The target is a fimbrial protein.

Target sequence: MIKQLTLASAITAAMALAPLTAHAFDGTVTITGTLSGATCDVKINNGSNNATVGLPGVSASTLSSKGATTGATNFTIALSNCTNATGKSVRTFFEAGPNVNTADGTLTNRAVSNAATNVSVQLLDIDGYALKAGDASQRNPSKTSVPIVNNGATMVYGAQYYAQGAATAGDVSTSVTYSIDYL

Starting nanobody, numbered sequentially along the chain: EVQLVESGGGVVQPGGSLRLSCAASGFTISDYFMYWYRQAAGIERELIASINRGGLPFYVDSVKGRFTISRDNSENTMYLQMNSLRAEDTGLYYCASLKRGEGLSSTWIDYWGQGTLVTVSS

The predicted pose of the binder on its target:
């Protein structure tokens, strides 16, 4: 259930149907892991190896032109019980897939009703910079990786709204799959 | 000549607020991951918040929603706004910096400050 806002200003007369909690977007990203080759147990946000990350409600006016971003939200990918990992570091690779825009590596909106338009979800790497899902630039040797210490590691990533043009209000829902690179 | 200098600590009642500052000299923070750690008496130093080079913050559960980390690269200073303070927030607060990030571990910190004391008591 999406939470609401505030009441009651005469200011928004044109859209009296909308509640005064008028967020333009409620966004989720479903992050799905693959099991091939894993040497560690994986938890996202201290949950399971598959998780849903909620993005905050934001106004469409913050996303008025291509390249605008807002609503950055972190999530963790934590590894534990690692075996055969002595001396290794880890980094997540976000996979290509049906929701990935191959031109910019963002995740396309899959909301089935009341979909926001001209908005996608951009992932942020450990350093806080935009990453391109599916793209080999995620594996650039200069990108930060996290060493495995005491059979574990915790990586912090982000997700944010990214404007493809002047965005319109609505729901945002998307997904991406990931795998873990052992380096 | 590299220094991280914390300020803003003090004595405050439960429910109160403090704003900590961490001023860096001898290097520019723009290329660094920045961290706040705290150490309560008899307990090892624990991470409480971090902010990566791109400005995305991370908080441990015990402070999430009450503390806000931020950075001002033009002033070469990091901040921690602490609201709704509790007795368990009492401790020595350290800022720290790391040029090559390794996530949330303190093992590879490049620079530490000397700490600023926060006491939450009635």

Every structure and outcome here is predicted, and none comes from a measurement.

## Candidate 1: L56H/F58Y

What happens when two hydrophobic residues in the binder's CDR2 become more polar?

Prediction: L56H/F58Y is predicted to be deleterious. In the starting design, Leu56 rests against the target's Ala72 and Asn74, and Phe58 against its Thr76 and Val156. With histidine and tyrosine there, the binder has no reliable placement. Added polarity may disturb the packing, but either replacement could be responsible.

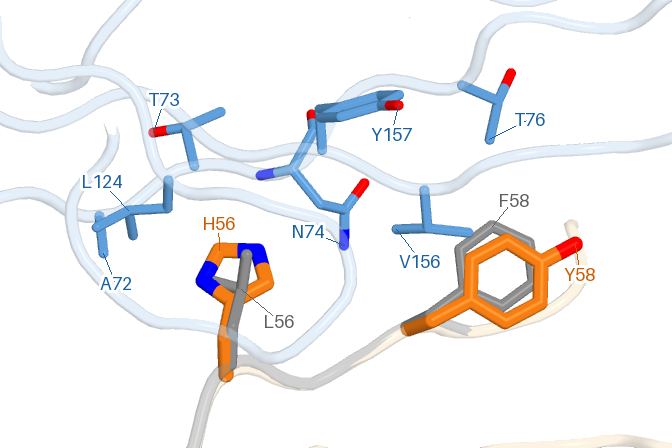
L56H/F58Y overlaid on the earlier pose, with old side chains in gray, new ones in orange and target residues, including Ala72, Asn74, Thr76 and Val156, in blue. Each close-up shows one of several predicted models, with close polar atoms joined by dashes; some don't hold up in repeat predictions, and the text doesn't count them.

## Candidate 2: F33L/E102I

How does the binder fare with leucine in CDR1 and isoleucine in CDR3?

Prediction: F33L/E102I is predicted to impair binding. Phe33 lies against the target's Ile126 and Asp127, while Glu102 only grazes the target loop from Ser145 to Pro147. The candidate has no convincing pose. Loss of the aromatic ring is a plausible cause, though the pair does not isolate it.

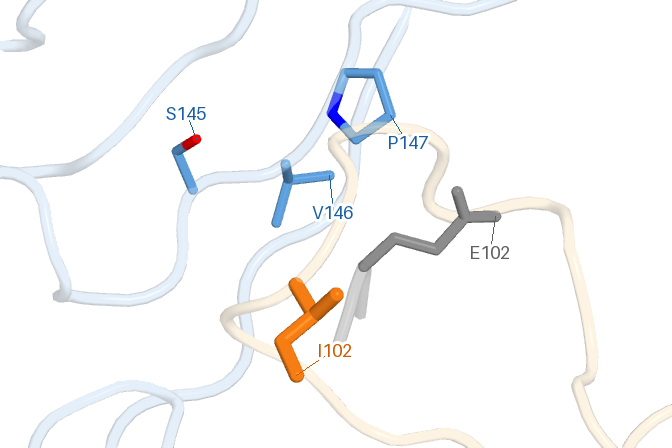
E102I overlaid on the earlier pose, near target Ser145, Val146 and Pro147.

## Candidate 3: N52R/R53E

What if CDR2 gains an arginine at position 52 and reverses its charge at 53?

Prediction: N52R/R53E is predicted to be damaging. Asn52 hydrogen-bonds to the backbone of the target's Ile126. Arg53 holds the target's Asp127 through a salt bridge and a backbone hydrogen bond, and leans on its Tyr129. No clear binding mode remains, perhaps because glutamate repels Asp127 or the new arginine crowds the loop.

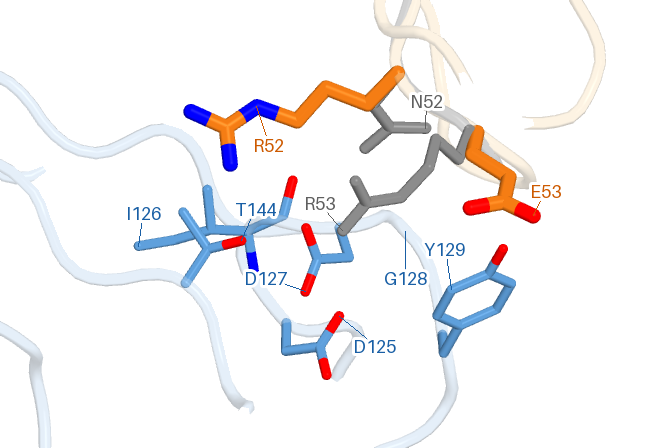
N52R/R53E overlaid on the earlier pose, beside target Ile126, Asp127 and Tyr129.

## Candidate 4: F58W/L104K

What do a larger ring in CDR2 and a lysine in CDR3 do?

Prediction: F58W/L104K is predicted to be harmful. Phe58 and Leu104 both sit on target strands, the first at Thr76 and Val156, the second at Thr154. The candidate cannot be placed with confidence. Tryptophan may be too bulky, or lysine's charge costly to shield from water.

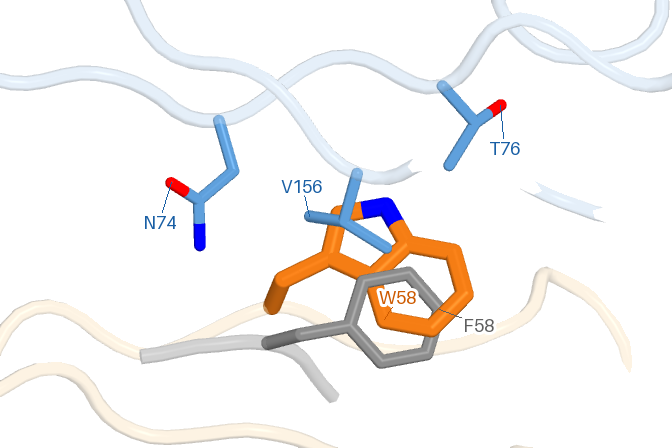
F58W with target Asn74, Thr76 and Val156.

## Candidate 5: N52H/R53Y

How do aromatic side chains suit binder positions 52 and 53?

Prediction: The predicted effect of N52H/R53Y is deleterious. Tyrosine cannot reproduce arginine's salt bridge to the target's Asp127, and histidine may miss asparagine's hydrogen bond to the neighboring Ile126 backbone. Either loss could explain why the pose becomes uncertain.

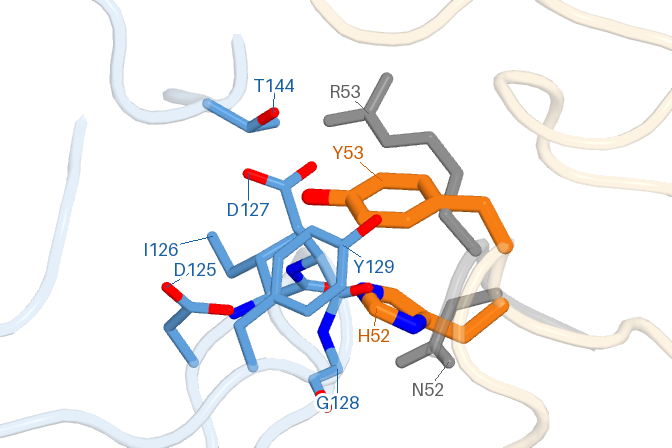
N52H/R53Y overlaid on the earlier pose, along target Asp125 to Tyr129.

## Candidate 6: F33W/R53H

What comes of enlarging the binder's Phe33 while shortening its Arg53?

Prediction: F33W/R53H is expected to impair binding. Both original residues meet the target's Asp127, and no dependable pose emerges without them. Histidine, shorter and mostly uncharged, is probably a poor partner for aspartate, and tryptophan may not fit beside the target's Ile126.

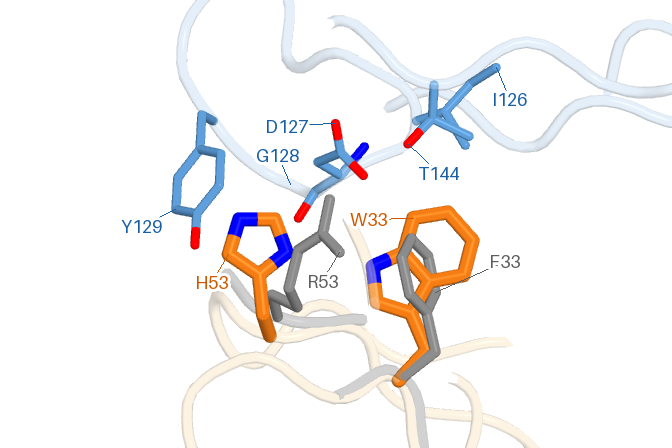
F33W/R53H overlaid on the earlier pose, near target Ile126, Asp127 and Tyr129.

## Candidate 7: G101N/E102V

Does it matter if CDR3 carries asparagine and valine at positions 101 and 102?

Prediction: G101N/E102V is predicted to be neutral. Gly101 and Glu102 only brush the target loop around Ser145, whereas Asn101 settles against the target's Thr144 and Val102 against its Pro147. The closer contact brings no clear gain, for reasons the structure does not reveal. The starting design remains the best design so far.

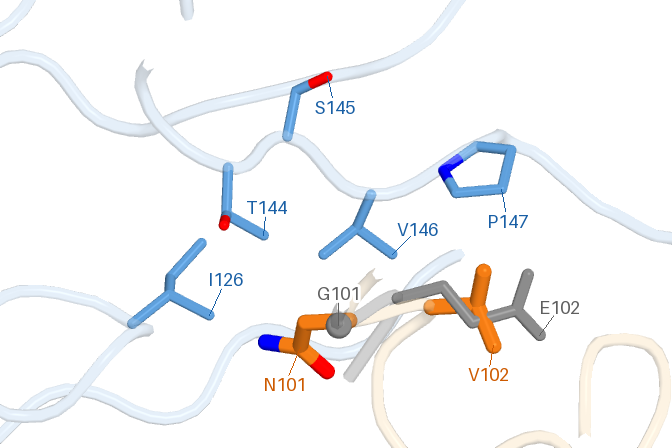
G101N/E102V with target Thr144 to Pro147.

## Candidate 8: N52I

What if the binder's Asn52 alone becomes hydrophobic?

Prediction: N52I is predicted to be harmful. Isoleucine is similar in size but has no amide to bond with the backbone of the target's Ile126, and the binder's placement becomes unclear. This suggests that the hydrogen bond, or asparagine's fit against the target's Asp127, matters in its own right.

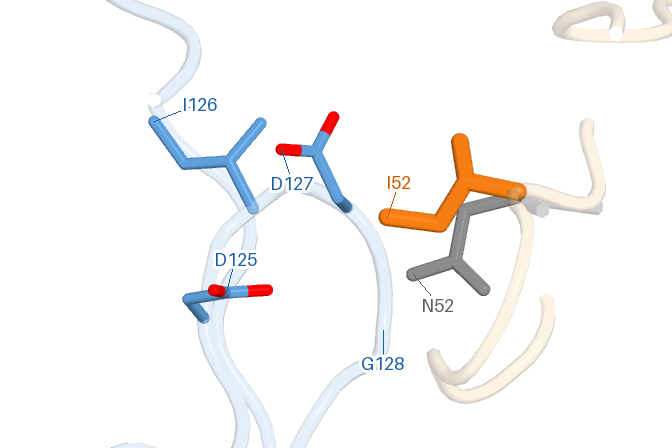
N52I overlaid on the earlier pose, beside target Ile126 and Asp127.

## Candidate 9: F58Y

What does adding just a hydroxyl to the binder's Phe58 do?

Prediction: F58Y is predicted to improve binding, and it is carried forward. Tyr58 covers the target's Thr76 and Val156 just as phenylalanine does, so the contacts do not explain the gain. A hydroxyl may simply suit this partly polar surface. The result also points to L56H as the likely problem in candidate 1.

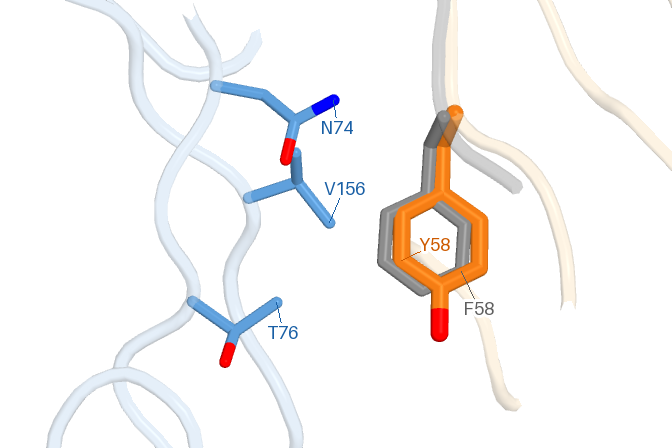
F58Y with target Asn74, Thr76 and Val156.

## Candidate 10: L98A/T107E

With Tyr58 in place, what follows from an alanine and a glutamate in CDR3?

Prediction: L98A/T107E is predicted to be beneficial, and both replacements join F58Y in the best design so far. Neither Leu98 nor Thr107 has a consistent contact with the target. Ala98 has none either, and Glu107 only skims the target's Val149. So little contact hardly explains the gain, and either replacement might act through the shape of CDR3.

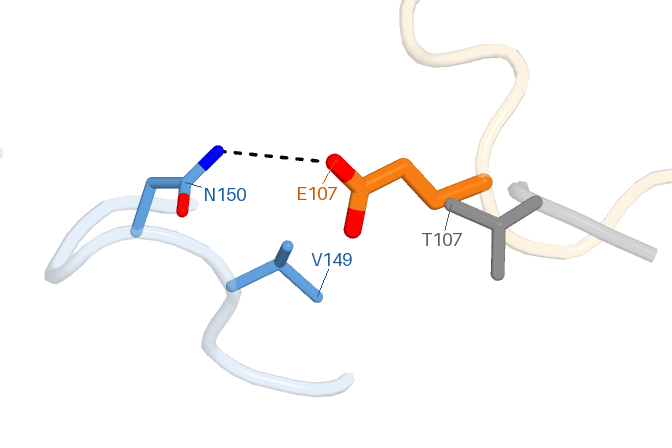
T107E near target Val149 and Asn150.

## Candidate 11: L56I

How does CDR2 respond when Leu56 becomes its isomer?

Prediction: L56I is predicted to be severely damaging. Leucine nestles against the target's Ala72 and Asn74, but with isoleucine no trustworthy pose appears. Both are hydrophobic, and isoleucine branches closer to the backbone, so this site probably selects for shape.

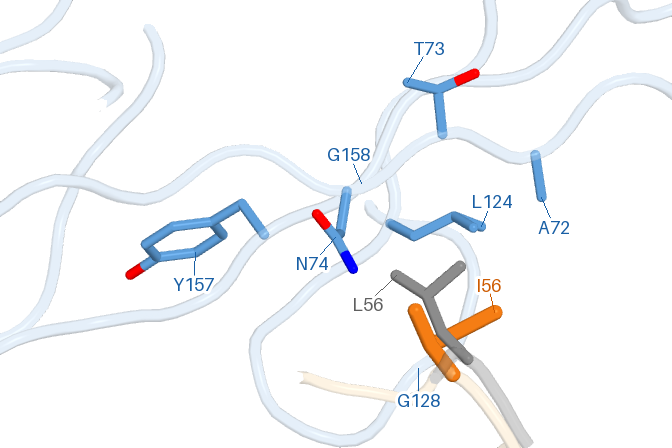
L56I with target Ala72, Thr73 and Asn74.

## Candidate 12: F33L/E102Y

What if the binder gives up a ring in CDR1 and gains one in CDR3?

Prediction: F33L/E102Y is predicted to be strongly deleterious. In the best design so far, Phe33 meets the target loop at Asp127, and Glu102 lightly touches the target's Val146, Pro147 and Thr154. The new side chains cannot be reliably located. Candidate 2 shares F33L, which casts suspicion on it without isolating it.

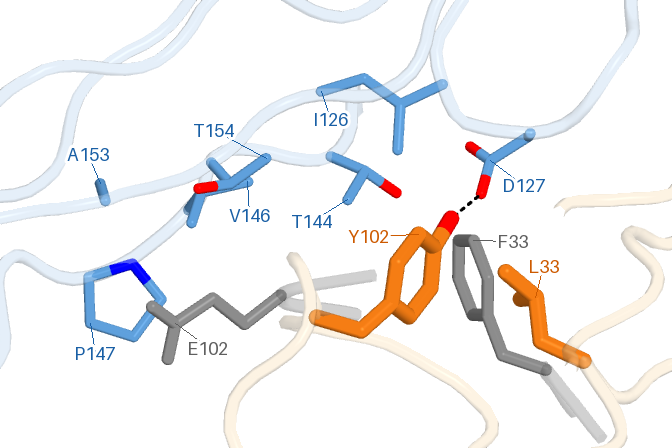
F33L/E102Y with target Ile126, Asp127, Pro147 and Thr154.

## Candidate 13: G101T/E102Y

How does the same tyrosine fare next to a threonine, with the binder's Phe33 retained?

Prediction: G101T/E102Y is predicted to be highly advantageous, and both replacements enter the best design so far. Where glycine makes only glancing contact, Thr101 hydrogen-bonds to the backbone of the target's Ser145 and rests on its Pro147. Tyr102 reaches the target's Ile126 and Val156, while the binder's Phe33 gives up its contact with Ile126.

An aromatic ring plausibly suits that hydrophobic pair better than glutamate, and threonine may steady CDR3, but the credit cannot be divided. F33L now looks still more likely to be the liability in candidate 12.

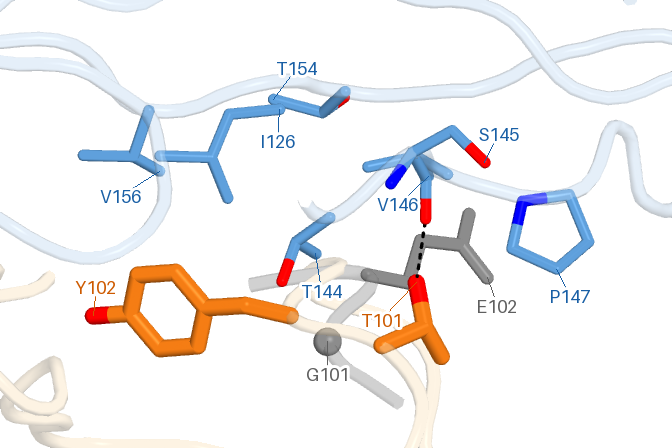
G101T/E102Y with target Ile126, Ser145, Pro147 and Val156.

## Candidate 14: R53Q/L104I

What happens with a neutral side chain at binder position 53 and different branching at 104?

Prediction: R53Q/L104I is predicted to impair binding greatly. Gln53 keeps the backbone hydrogen bond with the target's Asp127 and the contact with its Tyr129, but loses the salt bridge and a hydrogen bond that arginine now makes to the target's Thr144. Ile104 does not maintain leucine's packing against the target's Thr154 and Val156.

The binder also shifts, so Thr101 loses its hold on the target's Ser145 and Pro147, and Tyr102 leaves the target's Ile126. The effect of one or both replacements seems to spread across the interface.

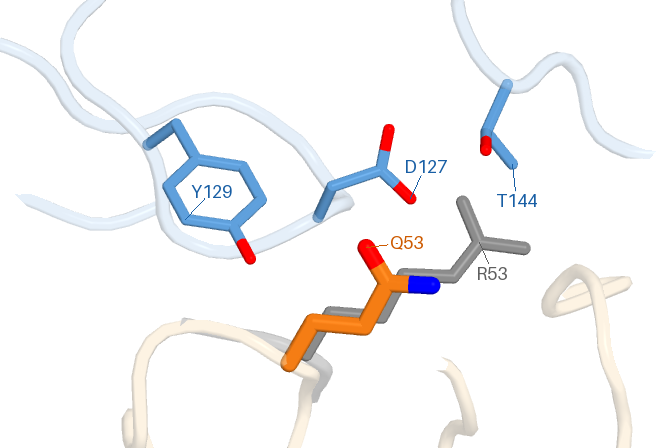
R53Q with target Asp127, Tyr129 and Thr144.

## Candidate 15: G54D

What if Gly54 in CDR2 acquires a small acidic side chain?

Prediction: G54D is predicted to be very harmful. Glycine's backbone hydrogen-bonds to that of the target's Asp127, and with aspartate there is no well-defined pose. Such a close approach may leave no room for a side chain, and the like charges may also repel.

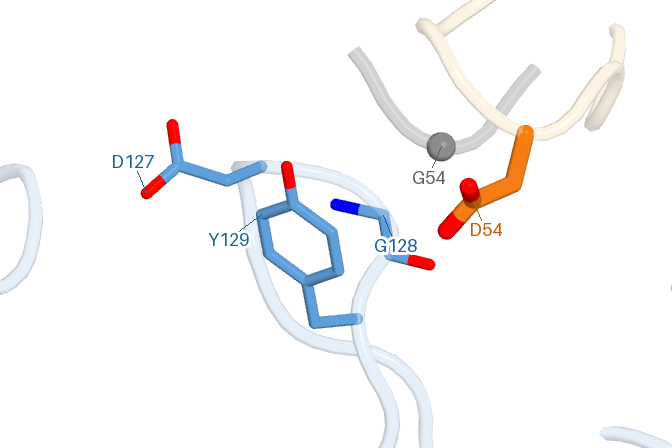
G54D beside target Asp127, Gly128 and Tyr129.

## Candidate 16: F33I

How does isoleucine compare with phenylalanine at binder position 33?

Prediction: On its own, F33I is predicted to be highly damaging. Phe33 now lies against the target's Asp127 and Thr144, and replacing it leaves the binding mode unresolved. Hydrophobicity alone seems insufficient. A need for the phenyl ring's size and flat shape would also fit the candidates carrying leucine or tryptophan here.

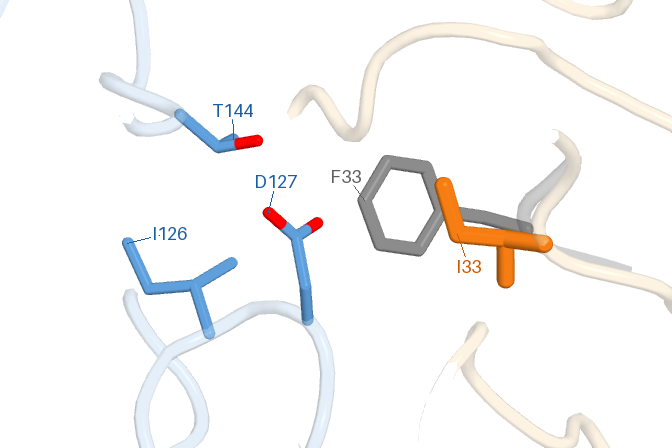
F33I with target Ile126, Asp127 and Thr144.

## Candidate 17: F33I/R53P

What does that isoleucine do alongside a proline in CDR2?

Prediction: A strongly deleterious effect is predicted for F33I/R53P. Besides the loss of the ring, proline removes the charge that pairs with the target's Asp127 and constrains the binder backbone that bonds to it. No credible pose results, though F33I alone could account for that.

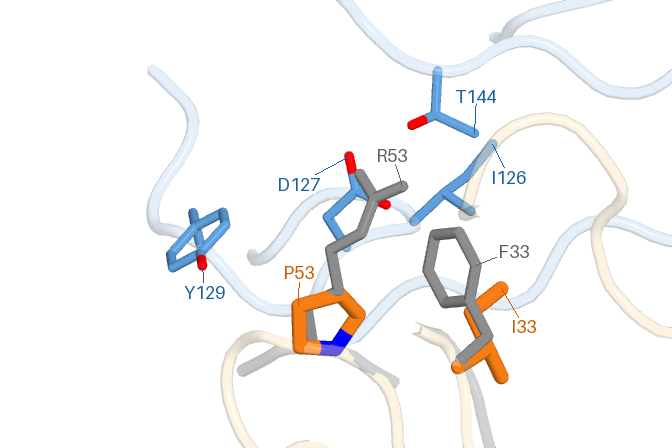
F33I/R53P with target Asp127, Tyr129 and Thr144.

## Candidate 18: G54W/L104S

What comes of adding bulk in CDR2 while trimming it in CDR3?

Prediction: G54W/L104S is predicted to impair binding severely. Tryptophan may block glycine's close approach to the target's Asp127, and serine offers little of the surface that leucine lays against the target's Thr154 and Val156. The binder has no settled position, and both replacements may contribute.

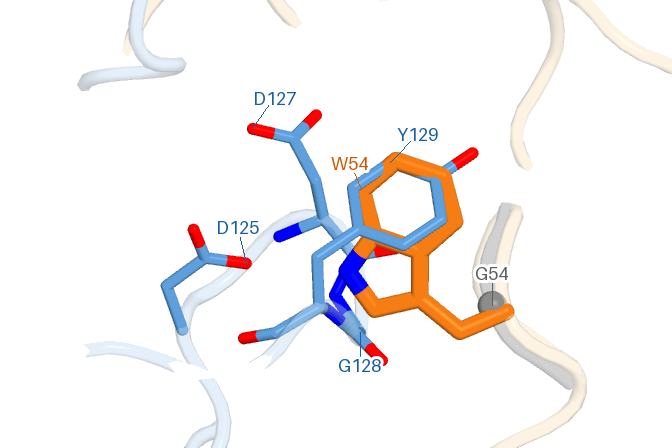
G54W overlaid on the earlier pose, near target Asp127, Gly128 and Tyr129.

## What this target wants from a binder

Candidate 13 ranks highest in the series. It carries F58Y/L98A/G101T/E102Y/T107E and is predicted to be far better than the starting design, with a confidently modelled interface.

Final sequence: EVQLVESGGGVVQPGGSLRLSCAASGFTISDYFMYWYRQAAGIERELIASINRGGLPYYVDSVKGRFTISRDNSENTMYLQMNSLRAEDTGLYYCASAKRTYGLSSEWIDYWGQGTLVTVSS

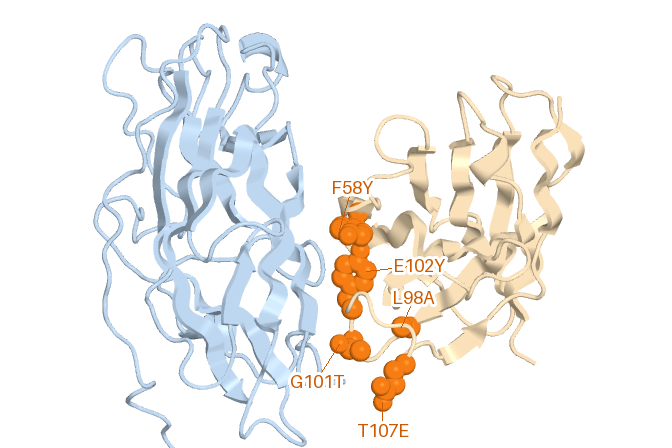
The final complex, with the target in pale blue, the binder in pale orange and the side chains that differ from the start as orange spheres.

The predictions favor a binder centered on the target loop around Asp127. That means an asparagine at binder position 52 to bond with the loop's backbone, an arginine at 53 for the salt bridge, a glycine at 54 for close approach and a phenylalanine at 33 alongside.

On the target's strands, they favor leucine at binder position 56 and tyrosine at 58, with Pro57 making a backbone hydrogen bond to the target's Asn74. Leu104 also looks worth keeping, although it is never replaced alone.

In CDR3, the favored pair is Thr101 and Tyr102, which offers a hydrogen bond to the backbone of the target's Ser145 and a ring for its Ile126 and Val156. Ala98 and Glu107 are favored together for less evident reasons. In the final model, Glu107 rests on the target's Val149, and the binder's Trp108 on the target's Pro147.

The predictions argue against removing the positive charge at binder position 53, adding a side chain at 54, or giving up the amide at 52 or the phenyl ring at 33. Even a replacement as mild as leucine to isoleucine at 56 is expected to be costly.